# Single changes to a nanobody against an antibiotic biosynthesis monooxygenase

A proline in a short helical turn, followed directly by a glutamate, marked this site on an antibiotic biosynthesis monooxygenase from Hyphomicrobiales. The binder was a nanobody of 119 residues. All structures and outcomes described here came from computational predictions of the interface and were not measured.

Target sequence: MTEALEIVTFRLKPGKTAGFAAAFAAANEPVSDWLRRQPGFLSRHLAERGNSWIDVVRWQSREDAQAAAEKIMAEIGDYAAFQAIDPESIDMSHALVIASA

Starting nanobody: QVQLVESGGGLVQAGGSLRLSCAASGIISSFQRMGWYRQAPGKERELVAGIIVALGYEYYADSVKGRFTISRDNAKNTVYLQMNSLKPEDTAVYYCAARERRSPTFDYWGQGTQVTVSS

Folding the sequences together gives this model.
């Protein structure tokens, strides 16, 4: 099976930016726990980049990534981590992994 | 080439309802997101509602939460905006918008449909 990257970039809502990174990281622990339970989950890296964030999740297949994406909002969309995100800023894409080192 | 065509606008009394439709020429499951924006005279265009297609995630401007509902019909390649409990401040031109997955640098916009809410 070909592994897939799920790449999400976003900004936090106004008023959530200064001094909020540690709180946002903590709010993301339950999200990571949920992801670890999903079929095909391999790893997650959530990183701060300037005024925005990048979340990269590696999946065993594109299909596994899609299955999780289809249920994540229904199951954990009310988690604090998602409530902090500006939804207009969300950009989600997938890429197939053709090489790893 | 993607074309978006809005319909369903019109004149309605305060407290009334309208349903806007946005017919897309492309398959809507191939878009990253679709949504509705509005622009009142003398104001900047503002978000009304949107959906992130891959997630099925619906989001709304605070001013319309609980009154407006975005939905889609993939078989008809159509996105809807159900507008209930309309107020005069909802008067605007309403635009459908989409971002295509394979062309992430492009946003597509319809021509707009006028909604007028009288007191």
């Amino acid at each position: 099976m070909t592994e897939a990257l799920e790449i999400v970039t976003f900004r936090l809502k106004p008023g959530k930016t200064a001094g909020f990174a540690a709180a946002f990281a903590a709010a993301n622990e339950p999200v990571s726990d949920w992801l670890r339970r999903q079929p095909g989950f391999l790893s997650r890296h959530l990183a701060e980049r300037g005024n925005s964030w990048i979340d990269v999740v590696r999946w065993q297949s594109r299909e596994d990534a899609q299955a999780a994406a289809e249920k994540i909002m229904a199951e954990i969309g009310d988690y604090a981590a998602f409530q902090a995100i500006d939804p207009e800023s969300i950009d989600m894409s997938h890429a197939l992994v053709i090489a790893s080192a | 080439q993607v074309q978006l065509v809005e319909s369903g606008g019109g004149l309605v009394q305060a407290g009334g309802s309208l349903r806007l439709s946005c017919a897309a020429s492309g398959i809507i499951s191939s878009f990253q997101r679709m949504g509705w924006y509005r622009q009142a005279p003398g104001k900047e265009r503002e978000l009304v509602a949107g959906i992130i297609v891959a997630l099925g995630y619906e989001y709304y401007a605070d001013s319309v939460k609980g009154r407006f509902t975005i939905s889609r019909d993939n078989a008809k390649n159509t996105v809807y905006l159900q507008m209930n409990s309309l107020k005069p401040e909802d008067t605007a031109v309403y635009y459908c918008a989409a971002r295509e997955r394979r062309s992430p640098t492009f946003d597509y916009w319809g021509q707009g449909t006028q909604v007028t809410v009288s007191s």

Numbering ran sequentially along each chain, without an antibody numbering scheme. In the starting model, the binder's CDR2 lay across the target's Ala69, Met73, Pro87, Glu88, Ile90 and Met92. From CDR1, Gln32 hydrogen-bonded to the target's Asp91 and Met92 backbone, and Arg33 to the backbone of Pro87 and Ile90. The framework residues Tyr37 and Leu47 met the target's Glu88. Each candidate carried one change to the binder and was compared with the incumbent, the best design up to that point.

## Arginine 101 to isoleucine

Changing arginine 101 to isoleucine in CDR3 seemed unfavorable to predicted binding. Arg101 had sat near the target's Arg62, a like charge, whereas isoleucine made no consistent contact. Removing an apparent repulsion might have been expected to help, so the contacts did not explain the loss.

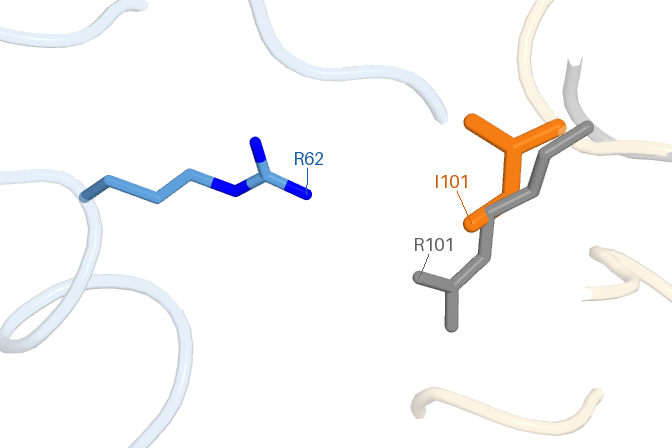
Arginine 101 to isoleucine near Arg62, with the old side chain in gray, the new one in orange and the target's residues in blue. Each close-up shows one of several predicted models, with close polar atoms joined by dashes; the description keeps to bonds found in a majority of the models.

## Tyrosine 59 to threonine

Changing tyrosine 59 to threonine in CDR2 left the nanobody a weaker binder in the prediction. The ring had rested against the target's Pro87 and Glu88, but threonine reached only the proline. The binder's Leu47 also lost Glu88, and new polar contacts, including a salt bridge from its Arg101 to the target's Asp91, apparently did not compensate.

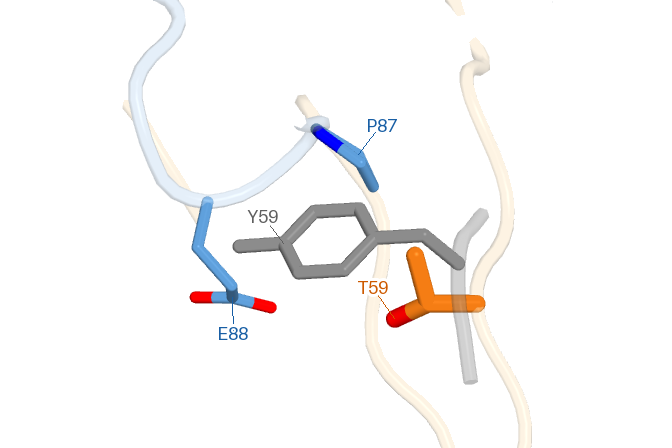
Tyrosine 59 to threonine beside the target's Pro87 and Glu88.

## Leucine 55 to aspartate

As a variant of the incumbent, leucine 55 to aspartate was predicted to be a far weaker binder. This CDR2 leucine had lain against the target's Ala69 and Met92, and with aspartate the nanobody could not be placed reliably. Burying a carboxylate against these nonpolar side chains was probably costly.

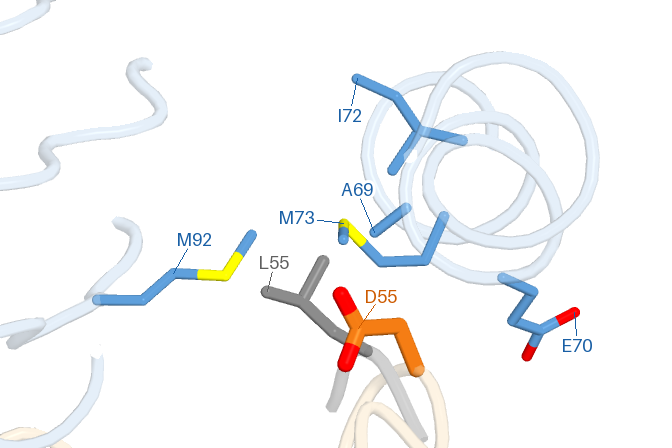
Leucine 55 to aspartate, laid onto the earlier design's pose, with the target's Ala69, Glu70, Ile72, Met73 and Met92.

## Tyrosine 59 to valine

Introducing tyrosine 59 to valine brought a steep decline in predicted binding. The tyrosine's contacts with the target's Pro87 and Glu88 gave way to an uncertain binding mode. Nonpolar character alone seemed insufficient here, although the contacts did not show why valine fared worse than the similarly sized threonine.

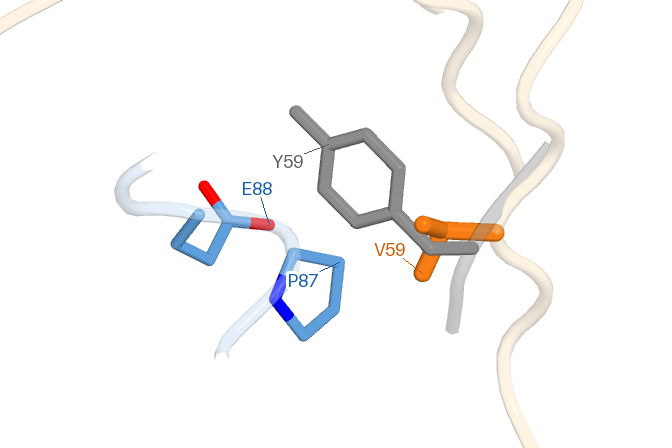
Tyrosine 59 to valine near the target's Pro87 and Glu88.

## Glutamine 32 to isoleucine

Following the change of glutamine 32 to isoleucine, the target was expected to be bound worse than by the incumbent. Glutamine had hydrogen-bonded to Asp91 and the Met92 backbone on a target strand, while the candidate yielded no dependable arrangement. Either the loss of those bonds or isoleucine's branching close to the backbone could have been responsible.

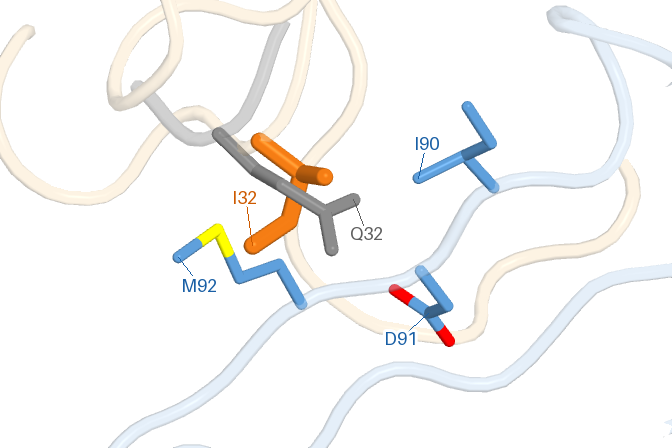
Glutamine 32 to isoleucine near the target's Ile90, Asp91 and Met92.

## Leucine 55 to isoleucine

Changing leucine 55 to isoleucine rendered the binder neither more nor less potent in the model. Isoleucine kept the target's Ala69 and Met92 and also reached Ile72 and Met73. The patch apparently accepted either aliphatic shape, and the wider contact brought no clear advantage. Leucine stayed.

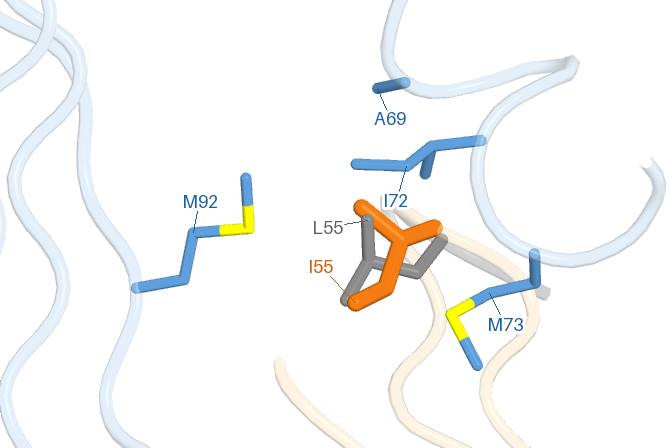
Leucine 55 to isoleucine among the target's Ala69, Ile72, Met73 and Met92.

## Tyrosine 57 to tryptophan

Placed in the incumbent, tyrosine 57 to tryptophan appeared favorable to predicted binding. This CDR2 tyrosine had touched the target's Met73, Pro87 and Ile90. Tryptophan kept them all and extended to Phe82 and Ile85, suggesting that its broader ring system filled a hydrophobic hollow more completely. This candidate became the incumbent.

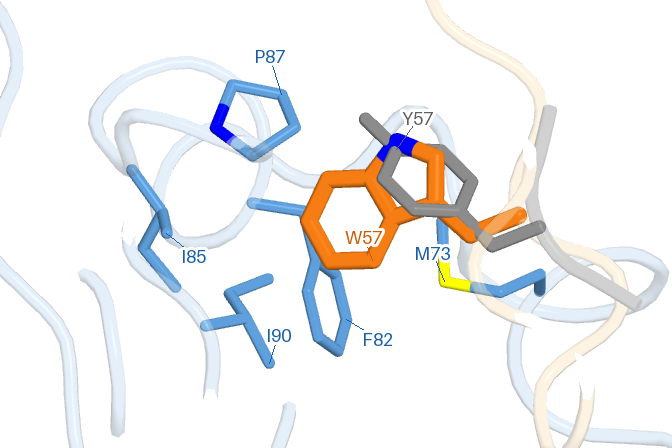
Tyrosine 57 to tryptophan among the target's Met73, Phe82, Ile85, Pro87 and Ile90.

## Tryptophan 57 to valine

Changing tryptophan 57 to valine left a much weaker binder by computation. Tryptophan had spanned the target's Met73, Phe82, Ile85, Pro87 and Ile90, and without it no convincing complex formed in the model. Valine was presumably too small to occupy that space.

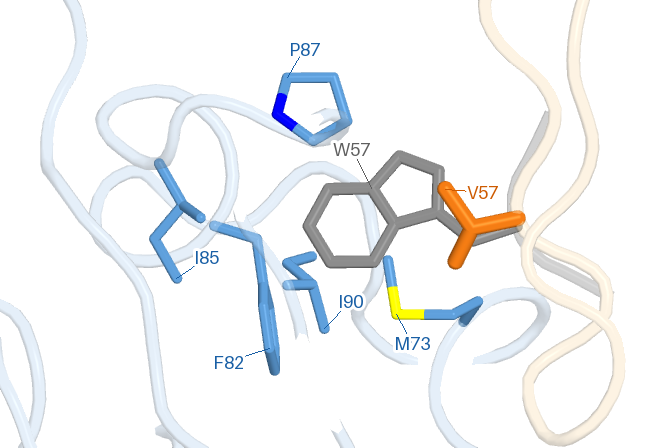
Tryptophan 57 to valine near the target's Met73, Phe82, Ile85, Pro87 and Ile90.

## Tyrosine 59 to arginine

The candidate with tyrosine 59 to arginine was modelled as a far weaker binder than the incumbent. Arginine formed a salt bridge with the target's Glu88 but gave up Pro87, and the binder's Leu47 lost its contact with Glu88. An ion pair seemed a poor substitute for an aromatic ring lying against proline.

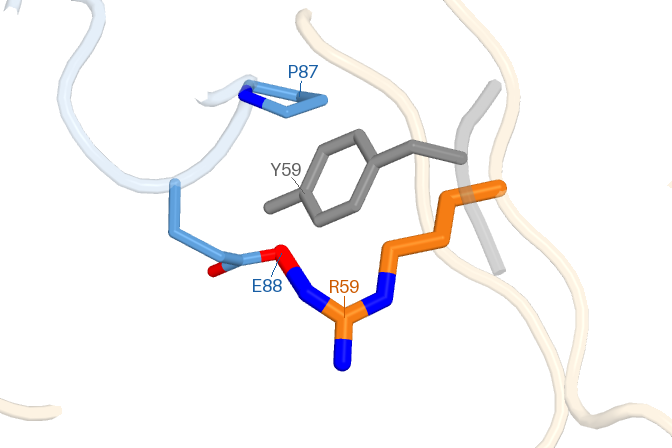
Tyrosine 59 to arginine beside the target's Pro87 and Glu88.

## Glutamine 32 to leucine

Introducing glutamine 32 to leucine produced no real shift in predicted binding. In the incumbent, glutamine both touched and hydrogen-bonded to the target's Asp91, whereas leucine rested on Asp91 and Met92. The hydrogen bond therefore seemed replaceable. Isoleucine's earlier loss may have reflected its shape, though it was tried before Trp57 was present. Glutamine was retained.

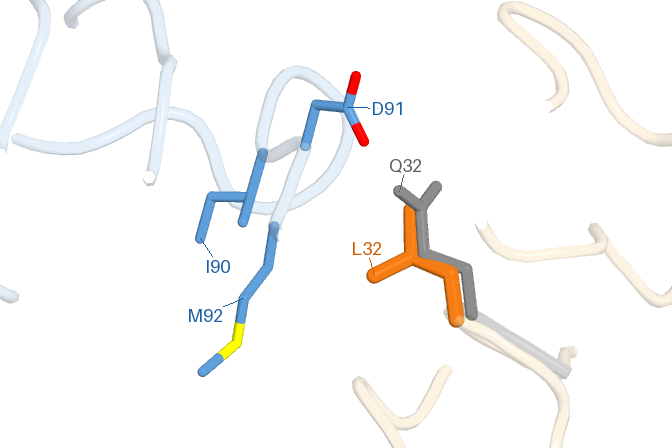
Glutamine 32 to leucine beside the target's Ile90, Asp91 and Met92.

## Tryptophan 57 to isoleucine

After the change of tryptophan 57 to isoleucine, the target was predicted to be bound far worse. As with valine, the contacts around the target's Met73, Phe82 and Ile90 were replaced by an unresolved binding mode. Since tyrosine had also supported a complex, the hollow appeared to require a large, flat ring.

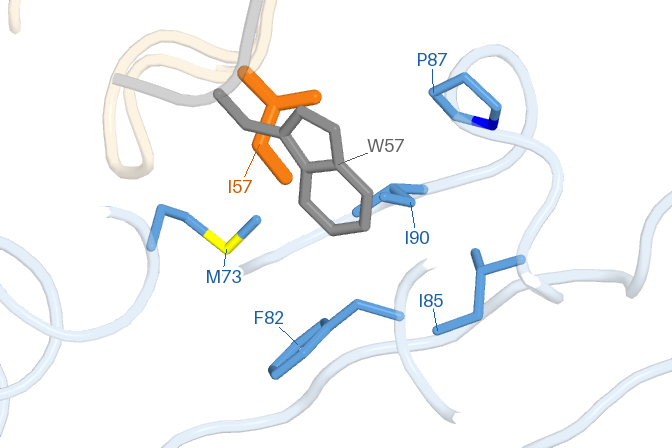
Tryptophan 57 to isoleucine near the target's Met73, Phe82, Ile85, Pro87 and Ile90.

## Phenylalanine 106 to arginine

Changing phenylalanine 106 to arginine rendered the binder more potent in the prediction. Neither side chain at this CDR3 position touched the target consistently, and the binder's Arg33 lost its hydrogen bonds to the backbone of the target's Pro87 and Ile90. The contacts thus left the gain unexplained. Arg106 joined Trp57 in the incumbent.

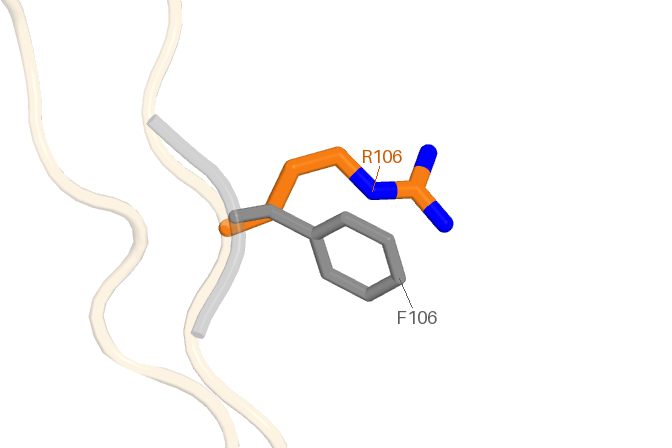
Phenylalanine 106 to arginine, with no target residue close enough to be drawn.

## Tyrosine 59 to asparagine

Changing tyrosine 59 to asparagine seemed strongly unfavorable to computed binding. Asparagine kept the target's Pro87 but no longer reached Glu88. The binder's Tyr37 also lost its hydrogen bond to Glu88, and Trp57 its contact with Pro87, suggesting that the ring at position 59 helped to seat its neighbours.

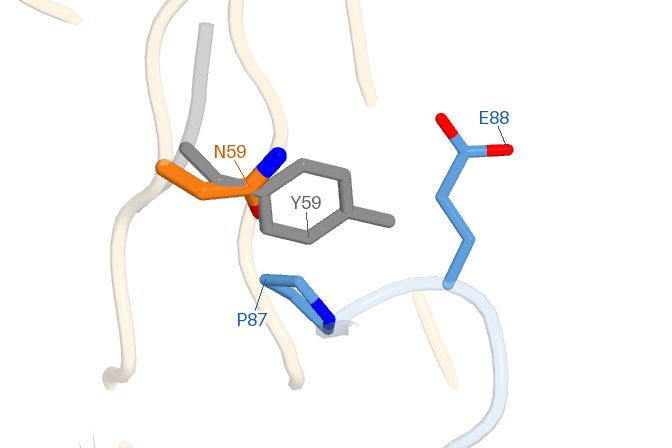
Tyrosine 59 to asparagine beside the target's Pro87 and Glu88.

## Leucine 55 to glutamine

Changing leucine 55 to glutamine left the nanobody a weaker predicted binder. Glutamine added the target's Ile72 and Met73 to leucine's Ala69 and Met92, while the binder's Arg33 switched backbone partners. Isoleucine had touched the same residues without penalty, so the likely cost was a polar amide in nonpolar surroundings, a milder mismatch than aspartate's charge.

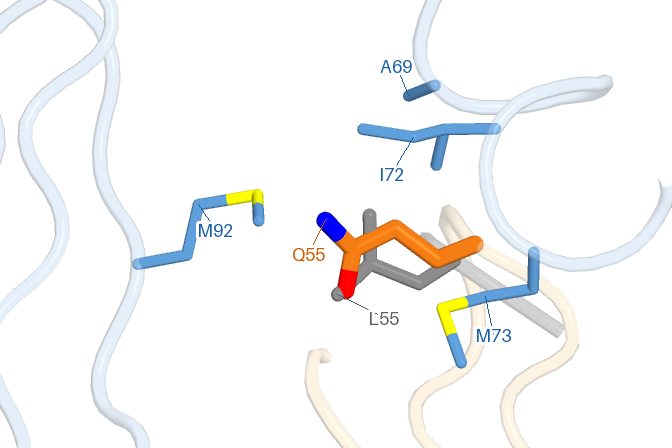
Leucine 55 to glutamine among the target's Ala69, Ile72, Met73 and Met92.

## Alanine 54 to phenylalanine

As a variant of the incumbent, alanine 54 to phenylalanine was predicted to be about equally effective. This CDR2 alanine had only grazed the target's Ala69, Glu70 and Met92, whereas the ring lay against Arg62, Gln66, Ala69, Met92 and His94. There was room for bulk, but covering this partly polar surface apparently earned little. Alanine stayed.

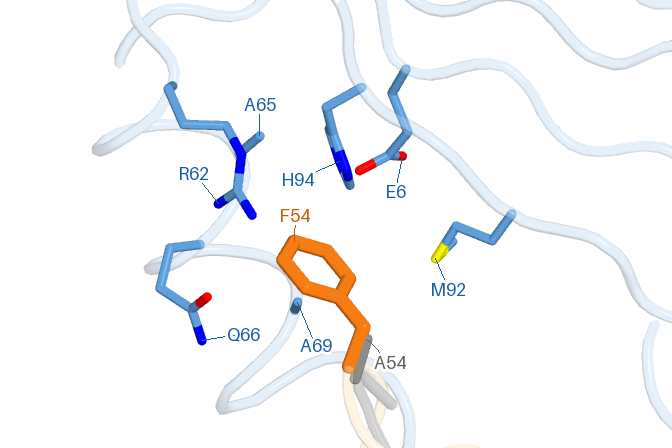
Alanine 54 to phenylalanine near the target's Arg62, Gln66, Ala69, Met92 and His94.

## Leucine 55 to phenylalanine

Introducing leucine 55 to phenylalanine gave no appreciable shift in modelled binding. The ring preserved contact with the target's Ala69 and Met92 and additionally reached Val8. Together with the earlier candidates, this suggested that hydrophobicity mattered more than exact shape at this position. Leucine was again retained.

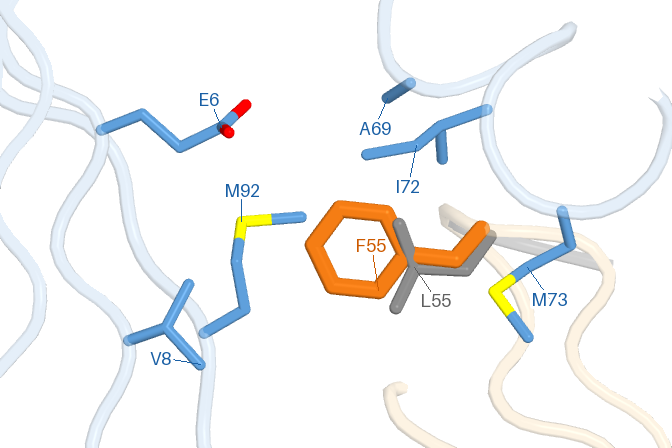
Leucine 55 to phenylalanine among the target's Val8, Ala69, Ile72, Met73 and Met92.

## Glycine 56 to arginine

Following the change of glycine 56 to arginine, the target was expected to be bound better than by the incumbent. Glycine had made no lasting contact, whereas arginine lay along the target's Glu70 and formed a salt bridge with it. The binder's Tyr37 and Ile52 also gained contact with the target's Glu88 and Pro87, respectively. The ion pair probably helped because it was added without sacrificing a contacting side chain. Arg56 was carried forward.

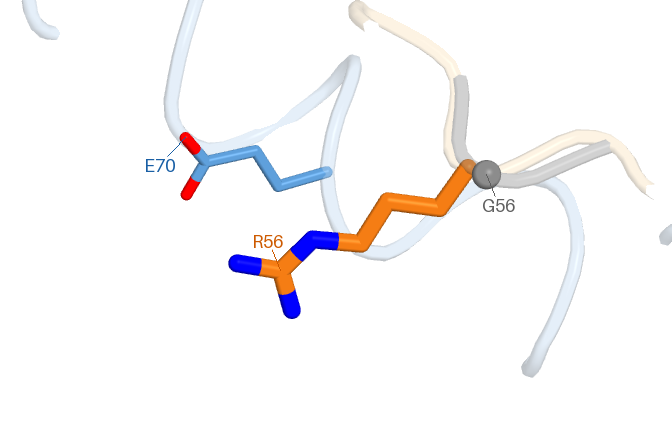
Glycine 56 to arginine beside the target's Glu70.

## Arginine 102 to glycine

Changing arginine 102 to glycine made the binder neither more nor less potent by prediction. Neither residue at this CDR3 position engaged the target steadily, consistent with a side chain that contributed little to the interface. The incumbent kept its arginine.

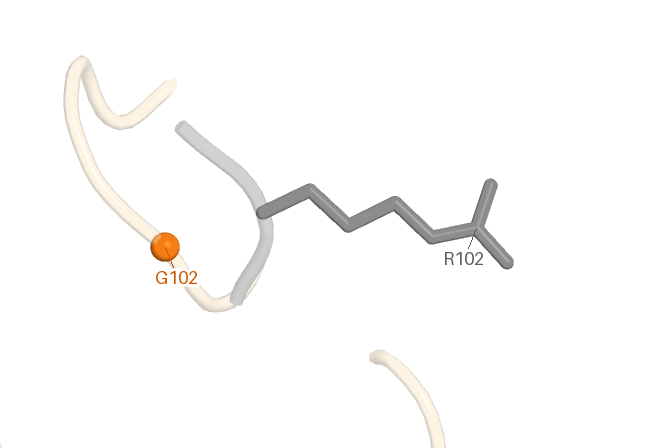
Arginine 102 to glycine, with no target residue near enough to be shown.

## Tyrosine 59 to arginine, alongside Arg56 and Arg106

In this later incumbent, tyrosine 59 to arginine seemed highly unfavorable to predicted binding. Tyrosine had by now hydrogen-bonded to the target's Glu88 as well as resting on it and on Pro87. Arginine kept only Pro87 and formed no salt bridge, and the binder's Tyr37 lost Glu88 too. In neither setting did arginine hold both target residues as the ring had.

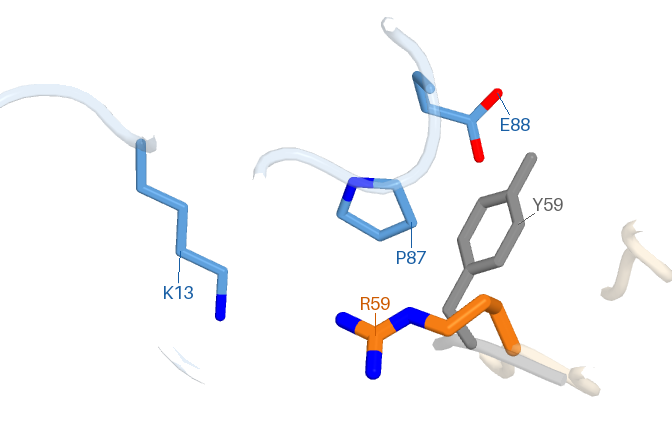
Tyrosine 59 to arginine near the target's Lys13, Pro87 and Glu88.

## What the predictions favored at this site

The best design combined tyrosine 57 to tryptophan, phenylalanine 106 to arginine and glycine 56 to arginine. It was predicted to bind far better than the starting nanobody, and its interface was modelled with confidence.

Final nanobody: QVQLVESGGGLVQAGGSLRLSCAASGIISSFQRMGWYRQAPGKERELVAGIIVALRWEYYADSVKGRFTISRDNAKNTVYLQMNSLKPEDTAVYYCAARERRSPTRDYWGQGTQVTVSS

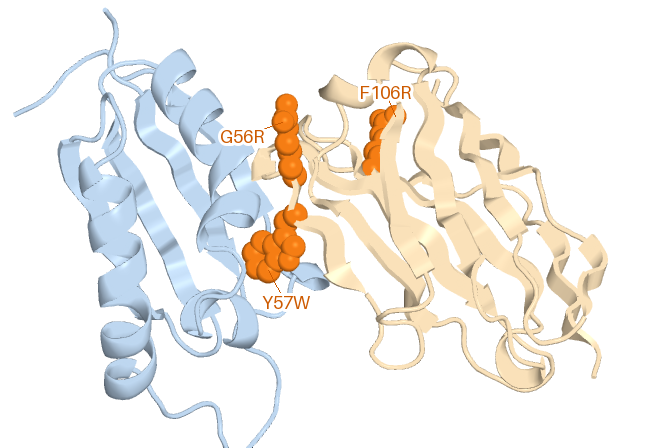
The whole final complex, with the target in pale blue, the binder in pale orange and the side chains that differ from the start as orange spheres.

CDR2 carried most of the modelled interface. The predictions favored a large aromatic at binder position 57, with tryptophan the best of those tried, against the target's Met73, Phe82, Ile85, Pro87 and Ile90. They favored tyrosine at 59 across the target's Pro87 and Glu88, and arginine at 56 opposite its Glu70. Position 55 suited leucine, isoleucine or phenylalanine against the target's Ala69 and Met92.

Around this core, binder position 32 accepted glutamine or leucine, and positions 54 and 102 tolerated the changes tried. Arginine was preferred at 101 and 106 for reasons the contacts did not reveal. The binder's Arg33, Tyr37, Leu47 and Ile52 engaged the target between Pro87 and Ile90 but were never varied.

The predictions argued against small aliphatic residues at 57, polar or acidic residues at 55, isoleucine at 32, and trading the ring at 59 for a shorter side chain or for arginine, even when a salt bridge came with it.